# Swapping side chains on a nanobody against a cold shock domain

A tyrosine sits in a loop of the cold shock domain-containing protein from Salibacter, its aromatic ring standing out in a neighbourhood of small, aliphatic and acidic residues. That protein was the target of a nanobody, which a script edited step by step, always working from the best design so far, the parent.

Target sequence, possibly one domain of the full protein: MIGKCKKIDRESGIGYIENENGFIYGFDLDDPSNKSIKTNDTVEFDPVQIAYTNDKMATEIKVIDVES

Starting nanobody: EVQLVESGGGVVQPGGSLRLSCAASGSTFTIFFGAWYRQAPGKQRELVALIFKGGSTISADSVKGRFTISRVNAKDTVYLQMNSLRPEDTALYYCYMYVRIGSTRTRYWGQGTLVTVSS

A model of the two together, with the target as the first chain:
């Protein structure tokens, strides 16, 4: 799935990705794999629905280099 | 294959404490996140707390300040410290893990451990 990092909340340790349909996916800022992700980065990720909630998470996040 | 071993449930008086443990064992794996859920009779299963690989946590509002989720990566174990227990915390508590094994991603549920809070 493709989305854009819309917010980095360092106090909570949670980042937020929005997909093209406006859905929000959280991710762990303290994960070393996620340290390079910045606001407005375009990312590819595997979406996960948190079971029995309306909350969603992004896993396996990769920053997509769209232009140099 | 990964197996979850839950422990720590039981009967406790209101205001008491319990610590739930969920140990994952098996092949080499990475726990992306672990969680505790609960289900009371006649109610929908609900998320209690979730902990990410990096240590960030999410908790239900009903348990904030009373329950703390933690993990020890070296032991592949997720804990739920439950303090100031109330009768409404009575439920079957389920361990949940979202893991990676090689290139495969898999979800595991525990069998559940019963917590009863009664006077």
């Amino acid at each position: 799935m493709i989305g854009k990092c819309k917010k980095i909340d360092r106090e909570s340790g949670i980042g937020y990705i929005e997909n093209e349909n406006g859905f929000i996916y959280g991710f762990d800022l303290d994960d070393p794999s996620n340290k390079s992700i910045k606001t407005n980065d375009t990312v590819e990720f595997d979406p996960v629905q948190i079971a029995y909630t309306n909350d969603k998470m992004a896993t396996e996040i990769k920053v997509i280099d769209v232009e140099s | 294959e990964v197996q979850l071993v839950e422990s720590g449930g039981g009967v406790v008086q209101p205001g008491g404490s319990l610590r739930l443990s969920c140990a994952a064992s098996g092949s080499t794996f990475t726990i992306f996140f672990g969680a505790w859920y609960r289900q009371a009779p006649g109610k929908q299963r609900e998320l209690v707390a979730l902990i990410f690989k990096g240590g960030s946590t999410i908790s239900a509002d009903s348990v904030k300040g009373r329950f703390t989720i933690s993990r020890v990566n070296a032991k592949d174990t997720v804990y739920l410290q439950m303090n100031s227990l109330r009768p409404e915390d009575t439920a079957l508590y389920y361990c949940y893990m979202y893991v990676r094994i090689g290139s495969t991603r898999t979800r595991y549920w525990g069998q559940g451990t019963l917590v009863t809070v009664s006077s």

Every structure and outcome here was predicted from modelled interfaces, and nothing was measured. Numbering runs sequentially along each chain rather than following an antibody scheme, and swaps always refer to the nanobody.

## Design 1: G54→P, S56→P and R100→Y

Two prolines entered CDR2 and a tyrosine entered CDR3. The starting nanobody had no reliable docked position, so the old residues had no known partners. With these swaps, its predicted engagement with the target was impaired. The variant did not settle either. Proline restricts the backbone and may have suited CDR2 poorly, but no swap was isolated.

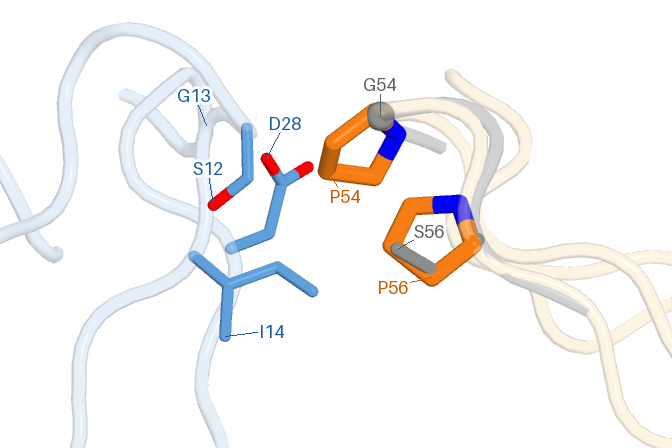
G54→P and S56→P near target S12, G13, I14 and D28, with the old binder laid onto the new pose, old side chains in gray, new ones in orange and target residues in blue. Each close-up shows one of several predicted models, with close polar atoms joined by dashes; a bond that most other predictions lack is treated as absent in the text.

## Design 2: R105→H

This CDR3 arginine likewise had no assignable contacts. The swap left the predicted interaction essentially undisturbed, and the parent stayed. H105 hydrogen-bonded to target E60 and lay against it, a reasonable pairing of imidazole and carboxylate that brought no clear advantage.

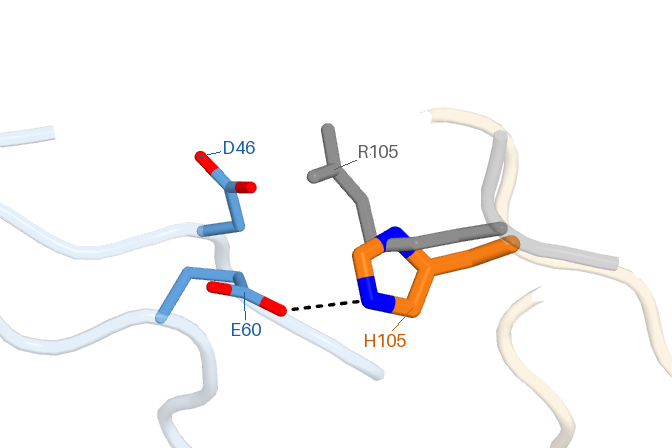
R105→H with target D46 and E60.

## Design 3: G54→K

Lysine replaced a CDR2 glycine whose partners were still unknown. In this variant, the modelled interaction was weakened. No dependable pose emerged to explain why, though the loop may need glycine's flexibility or small size.

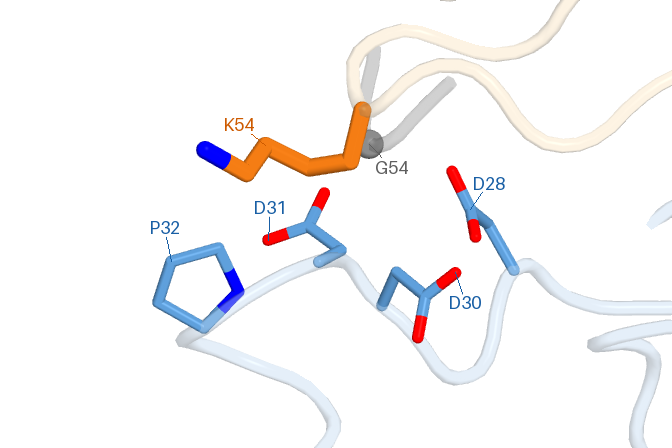
G54→K with target D28, D30, D31 and P32.

## Design 4: S56→T

This swap added a methyl group to a CDR2 serine, also without known contacts. With S56→T installed, the nanobody was predicted to be a superior binder, and it became the parent.

It now docked convincingly. T56 hydrogen-bonded to target D28 and D30 and rested against G13 and I14. Threonine probably suited this mixed patch because it offers a hydroxyl to the acids and a methyl to their nonpolar neighbours.

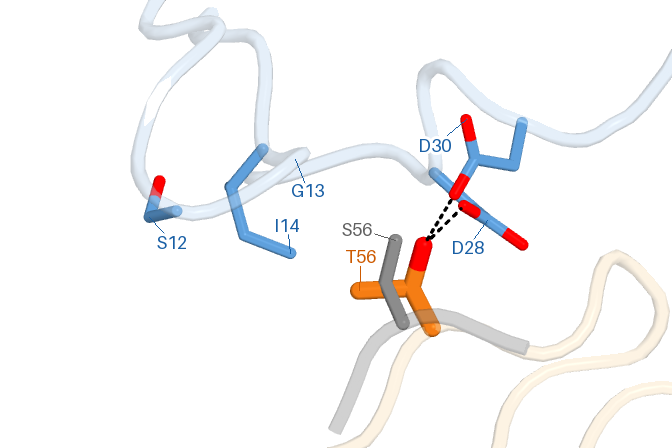
S56→T with target S12, G13, I14, D28 and D30.

## Design 5: F52→N

In the new parent, the ring of CDR2's F52 lay against target I14, D28 and M57. Versus that parent, F52→N was predicted to bind far worse. The defined pose disappeared, probably because a small polar amide could not cover the largely hydrophobic surface beneath the ring.

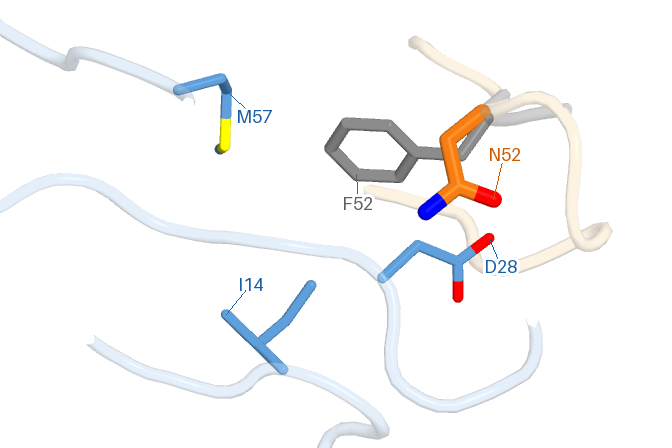
F52→N laid onto the earlier design's pose, with target I14, D28 and M57.

## Design 6: I58→L

I58, in CDR2, only grazed target I14. When the nanobody took on leucine there, its predicted engagement was preserved, and the parent stayed. L58 made no lasting contact, suggesting that the original touch was worth little in this parent.

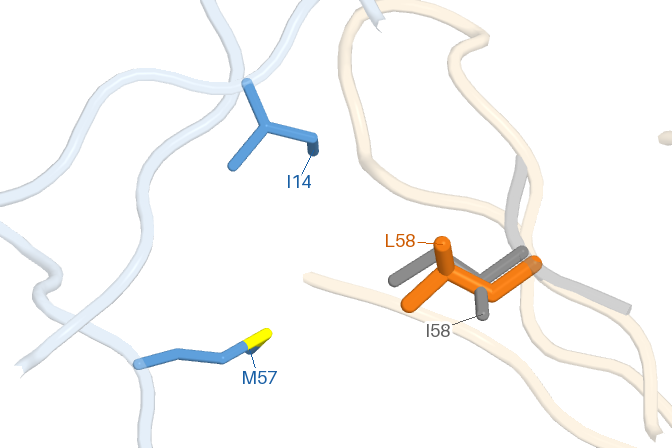
I58→L with target I14 and M57.

## Design 7: K53→H, Y98→W and R105→H

In CDR2, K53 formed a salt bridge with target D31. In CDR3, Y98 leaned on target V48, while R105 paired with D46 and E60 and lay along the latter. These swaps severely undermined the predicted interaction.

No reliable pose remained. Histidine is shorter than lysine or arginine and mostly uncharged, and tryptophan is bulkier than tyrosine, so lost charge, crowding or both could have been responsible.

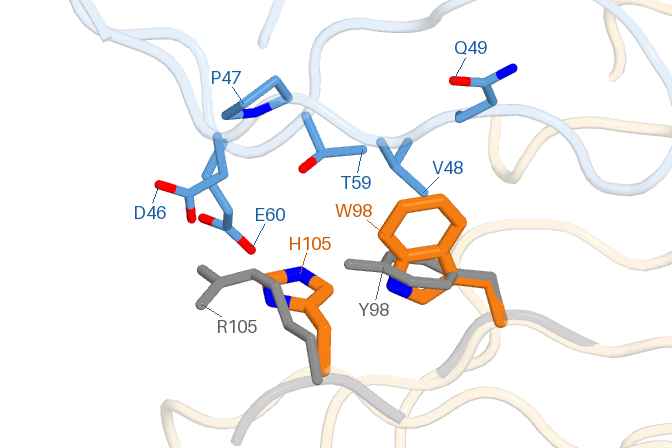
R105→H and Y98→W laid onto the earlier design's pose, with target D46, P47, V48, Q49, T59 and E60.

## Design 8: I58→L and R105→H

This design combined swaps at I58, which brushed target I14, and R105, which bridged D46 and E60. In the variant, the modelled interaction was about as strong as before, and the parent was retained.

L58 again lacked a steady partner. H105 gave up the salt bridges but hydrogen-bonded to target E60 and stayed against it. That tolerance suggests design 7's trouble involved K53→H or Y98→W.

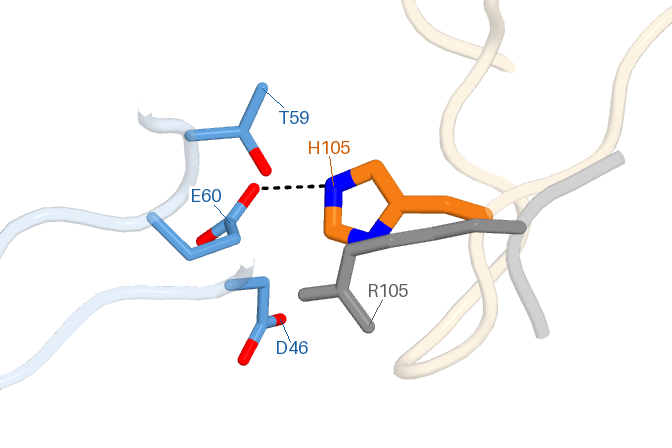
R105→H with target D46, T59 and E60.

## Design 9: T56→G

Glycine removed the side chain that touched target G13 and I14 and hydrogen-bonded to D28 and D30. With T56→G installed, the nanobody was an inferior binder in the prediction. It no longer docked reliably, consistent with threonine helping to hold CDR2 on the target.

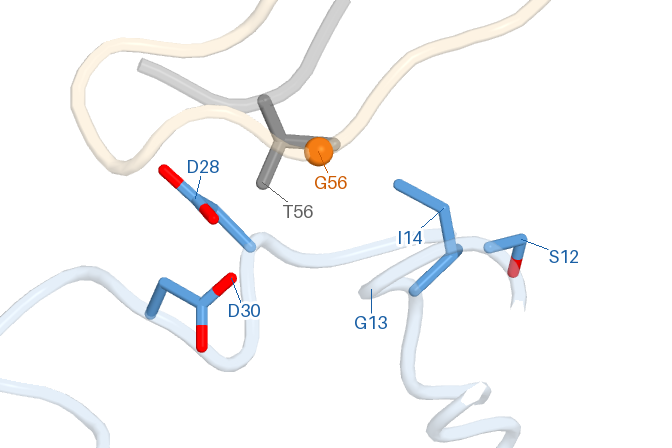
T56→G with target S12, G13, I14, D28 and D30.

## Design 10: F32→L and F33→I

Two CDR1 rings became aliphatic side chains. F32 had rested on target E60, and F33 had scarcely reached V48. Versus the parent, this design was predicted to bind far better, and both swaps were carried forward.

L32 lay against target T59 and E60, and I33 against M57 and T59. Elsewhere, the nanobody's G55 backbone gained a hydrogen bond to target D28, and its Y98 gained one to D46. Its Y96 lost contact with target A51, and R105 stopped lying along E60. The smaller side chains may have let the nanobody seat more snugly on the target's strands, though neither was tested alone.

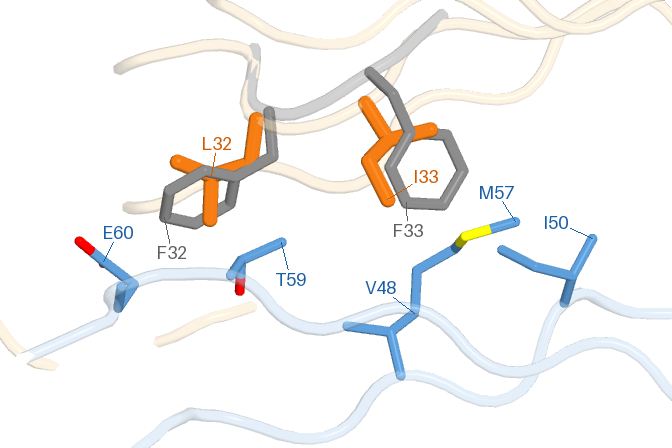
F33→I and F32→L with target V48, I50, M57, T59 and E60.

## Design 11: F29→A, G102→S and R107→D

F29 in CDR1 and G102 and R107 in CDR3 all lacked persistent contact with the target. When the nanobody took on these swaps, its predicted engagement was enhanced, making this the new parent.

The replacements found no steady partners either, although the nanobody's I33 now also touched target V48. An indirect change in loop shape is possible, but the contacts do not really explain the gain.

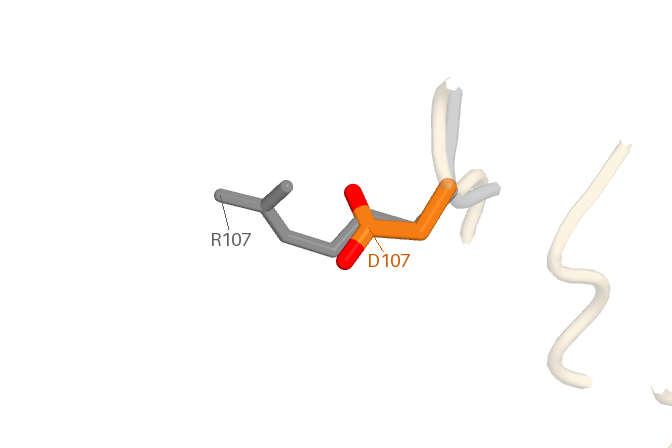
R107→D, with no target residue close enough to be drawn.

## Design 12: R100→Y

CDR3's R100 lay along target E60 and formed a salt bridge with it. Due to R100→Y, the predicted interaction was badly undermined. Y100 made no lasting contact, and the nanobody's L32 also lost touch with E60. A neutral ring apparently could not replace a long, flexible cation beside this glutamate.

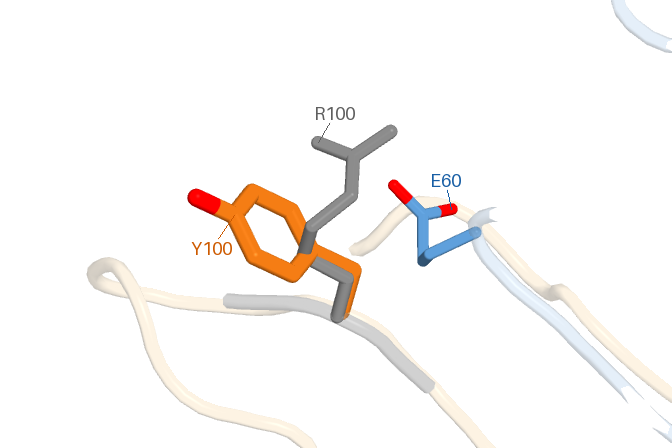
R100→Y with target E60.

## Design 13: L50→T, G54→K and I58→V

All three sites were in CDR2. L50 touched target I50, the G54 backbone hydrogen-bonded to target D28, and I58 now rested on target I14. In this variant, the modelled interaction was greatly weakened.

The pose became uncertain. G54→K had already fared poorly alone, which makes it a suspect, but shortening two hydrophobic side chains may have added to the loss.

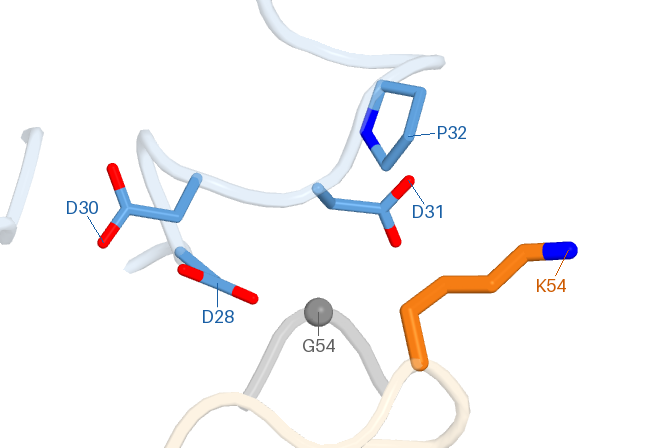
G54→K with target D28, D30, D31 and P32.

## Design 14: K53→N, G54→H and R100→H

K53 and R100 formed salt bridges with target D31 and E60 respectively, and G54 bonded to D28 through its backbone. With these swaps installed, the nanobody was expected to be a far inferior binder. It had no trustworthy pose. Losing positive charge and enlarging the glycine are both plausible causes, which this design could not separate.

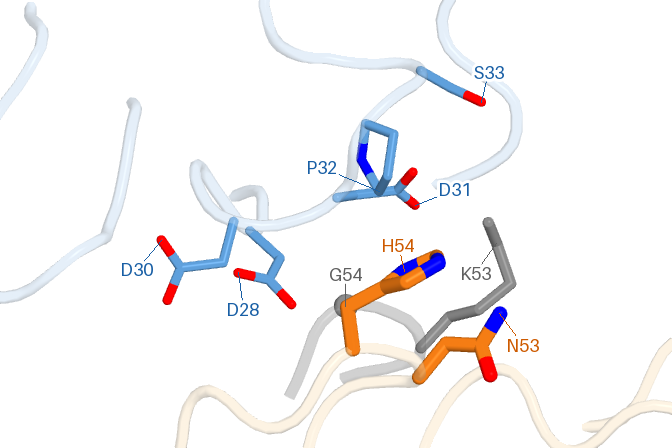
G54→H and K53→N with target D28, D30, D31, P32 and S33.

## Design 15: F52→K

In this parent, F52 sat against target F27, D28 and M57. Versus the parent, F52→K was predicted to bind much worse, and the docking became unreliable. Lysine might seem a natural partner for D28, but as with asparagine, the result suggests that this spot needs a broad nonpolar face.

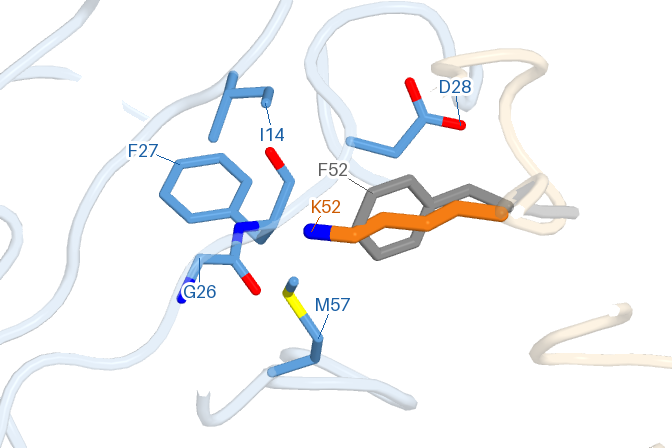
F52→K laid onto the earlier design's pose, with target I14, G26, F27, D28 and M57.

## Design 16: T56→I and R100→S

T56 touched target G13 and hydrogen-bonded to D28 and D30, while R100 paired with E60. When the nanobody took on both swaps, its predicted engagement was sharply impaired.

I56 still lay against target G13, D28 and D30, but had no hydroxyl to offer the acids. S100 made no steady contact. Both positions lost polar interactions, and either could have driven the decline.

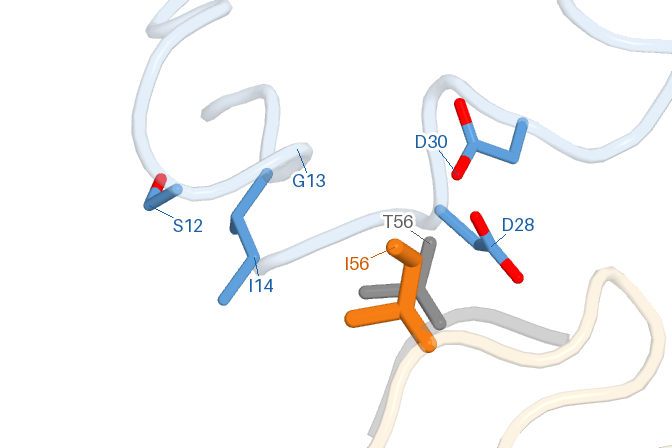
T56→I with target S12, G13, I14, D28 and D30.

## Design 17: F52→M and T56→S

These conservative swaps altered F52, which covered target F27, D28 and M57, and T56, which met G13, D28 and D30. Together they strongly undermined the predicted interaction.

M52 kept target F27 and D28 but lost M57. S56 retained the hydrogen bonds to both acids, added one from its backbone to D28 and bonded to the G13 backbone. Elsewhere, the nanobody's I58 left target I14, and its Q44 met target Y52. Extra hydrogen bonds apparently did not make up for poorer packing, though neither swap can be blamed alone.

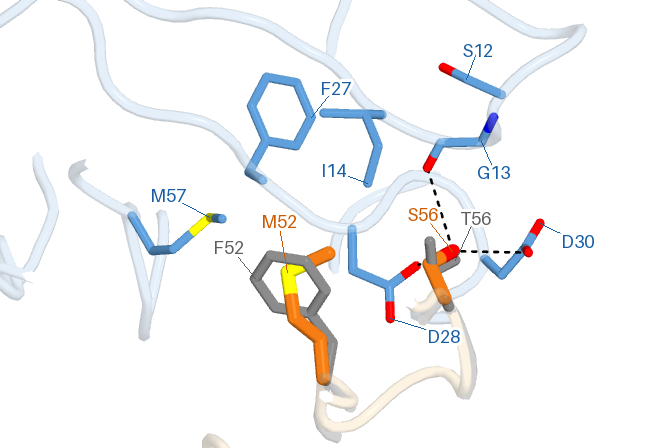
T56→S and F52→M with target S12, G13, I14, F27, D28, D30 and M57.

## The best design

Design 11 finished best, carrying F29→A, F32→L, F33→I, S56→T, G102→S and R107→D. It had a well-defined modelled interface and was predicted to bind far better than the starting nanobody.

Final sequence: EVQLVESGGGVVQPGGSLRLSCAASGSTATILIGAWYRQAPGKQRELVALIFKGGTTISADSVKGRFTISRVNAKDTVYLQMNSLRPEDTALYYCYMYVRISSTRTDYWGQGTLVTVSS

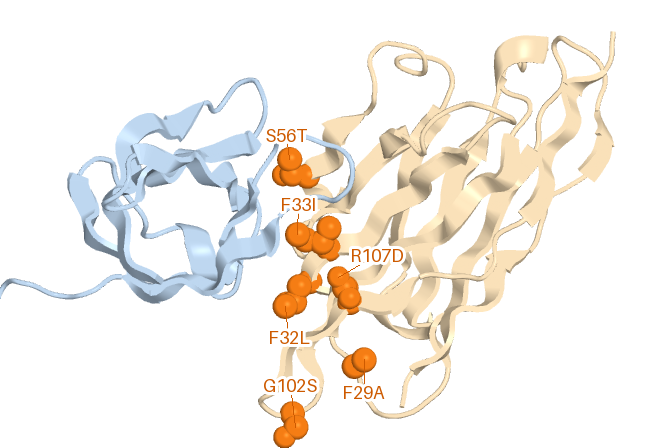
The final complex, with the target in pale blue, the binder in pale orange and side chains that differ from the start as orange spheres.

## What this target wants

The predictions favored a CDR2 that matched both the target's acids and the nonpolar surface beside them. Threonine at nanobody position 56 supplied a hydroxyl for target D28 and D30, plus a little bulk, and phenylalanine at 52 covered target F27 and M57. The nanobody's G54 and G55 bonded to D28 through their backbones, while its K53 paired with D31.

In CDR1, the models preferred the aliphatic pair L32 and I33 to two rings over target V48, M57, T59 and E60. In CDR3, they favored arginine at 100 for target E60, with Y98 and R105 meeting D46. Framework residues Y37, R45, L47 and W109 cradled the target's A51, Y52 and T53 loop, but were never varied.

Histidine at nanobody position 105 and leucine at 58 were tolerated in earlier parents. The predictions argued against polar replacements for F52, side chains at G54, stripping T56 and removing the charge of R100, even when the replacement looked like a good match for a nearby target residue.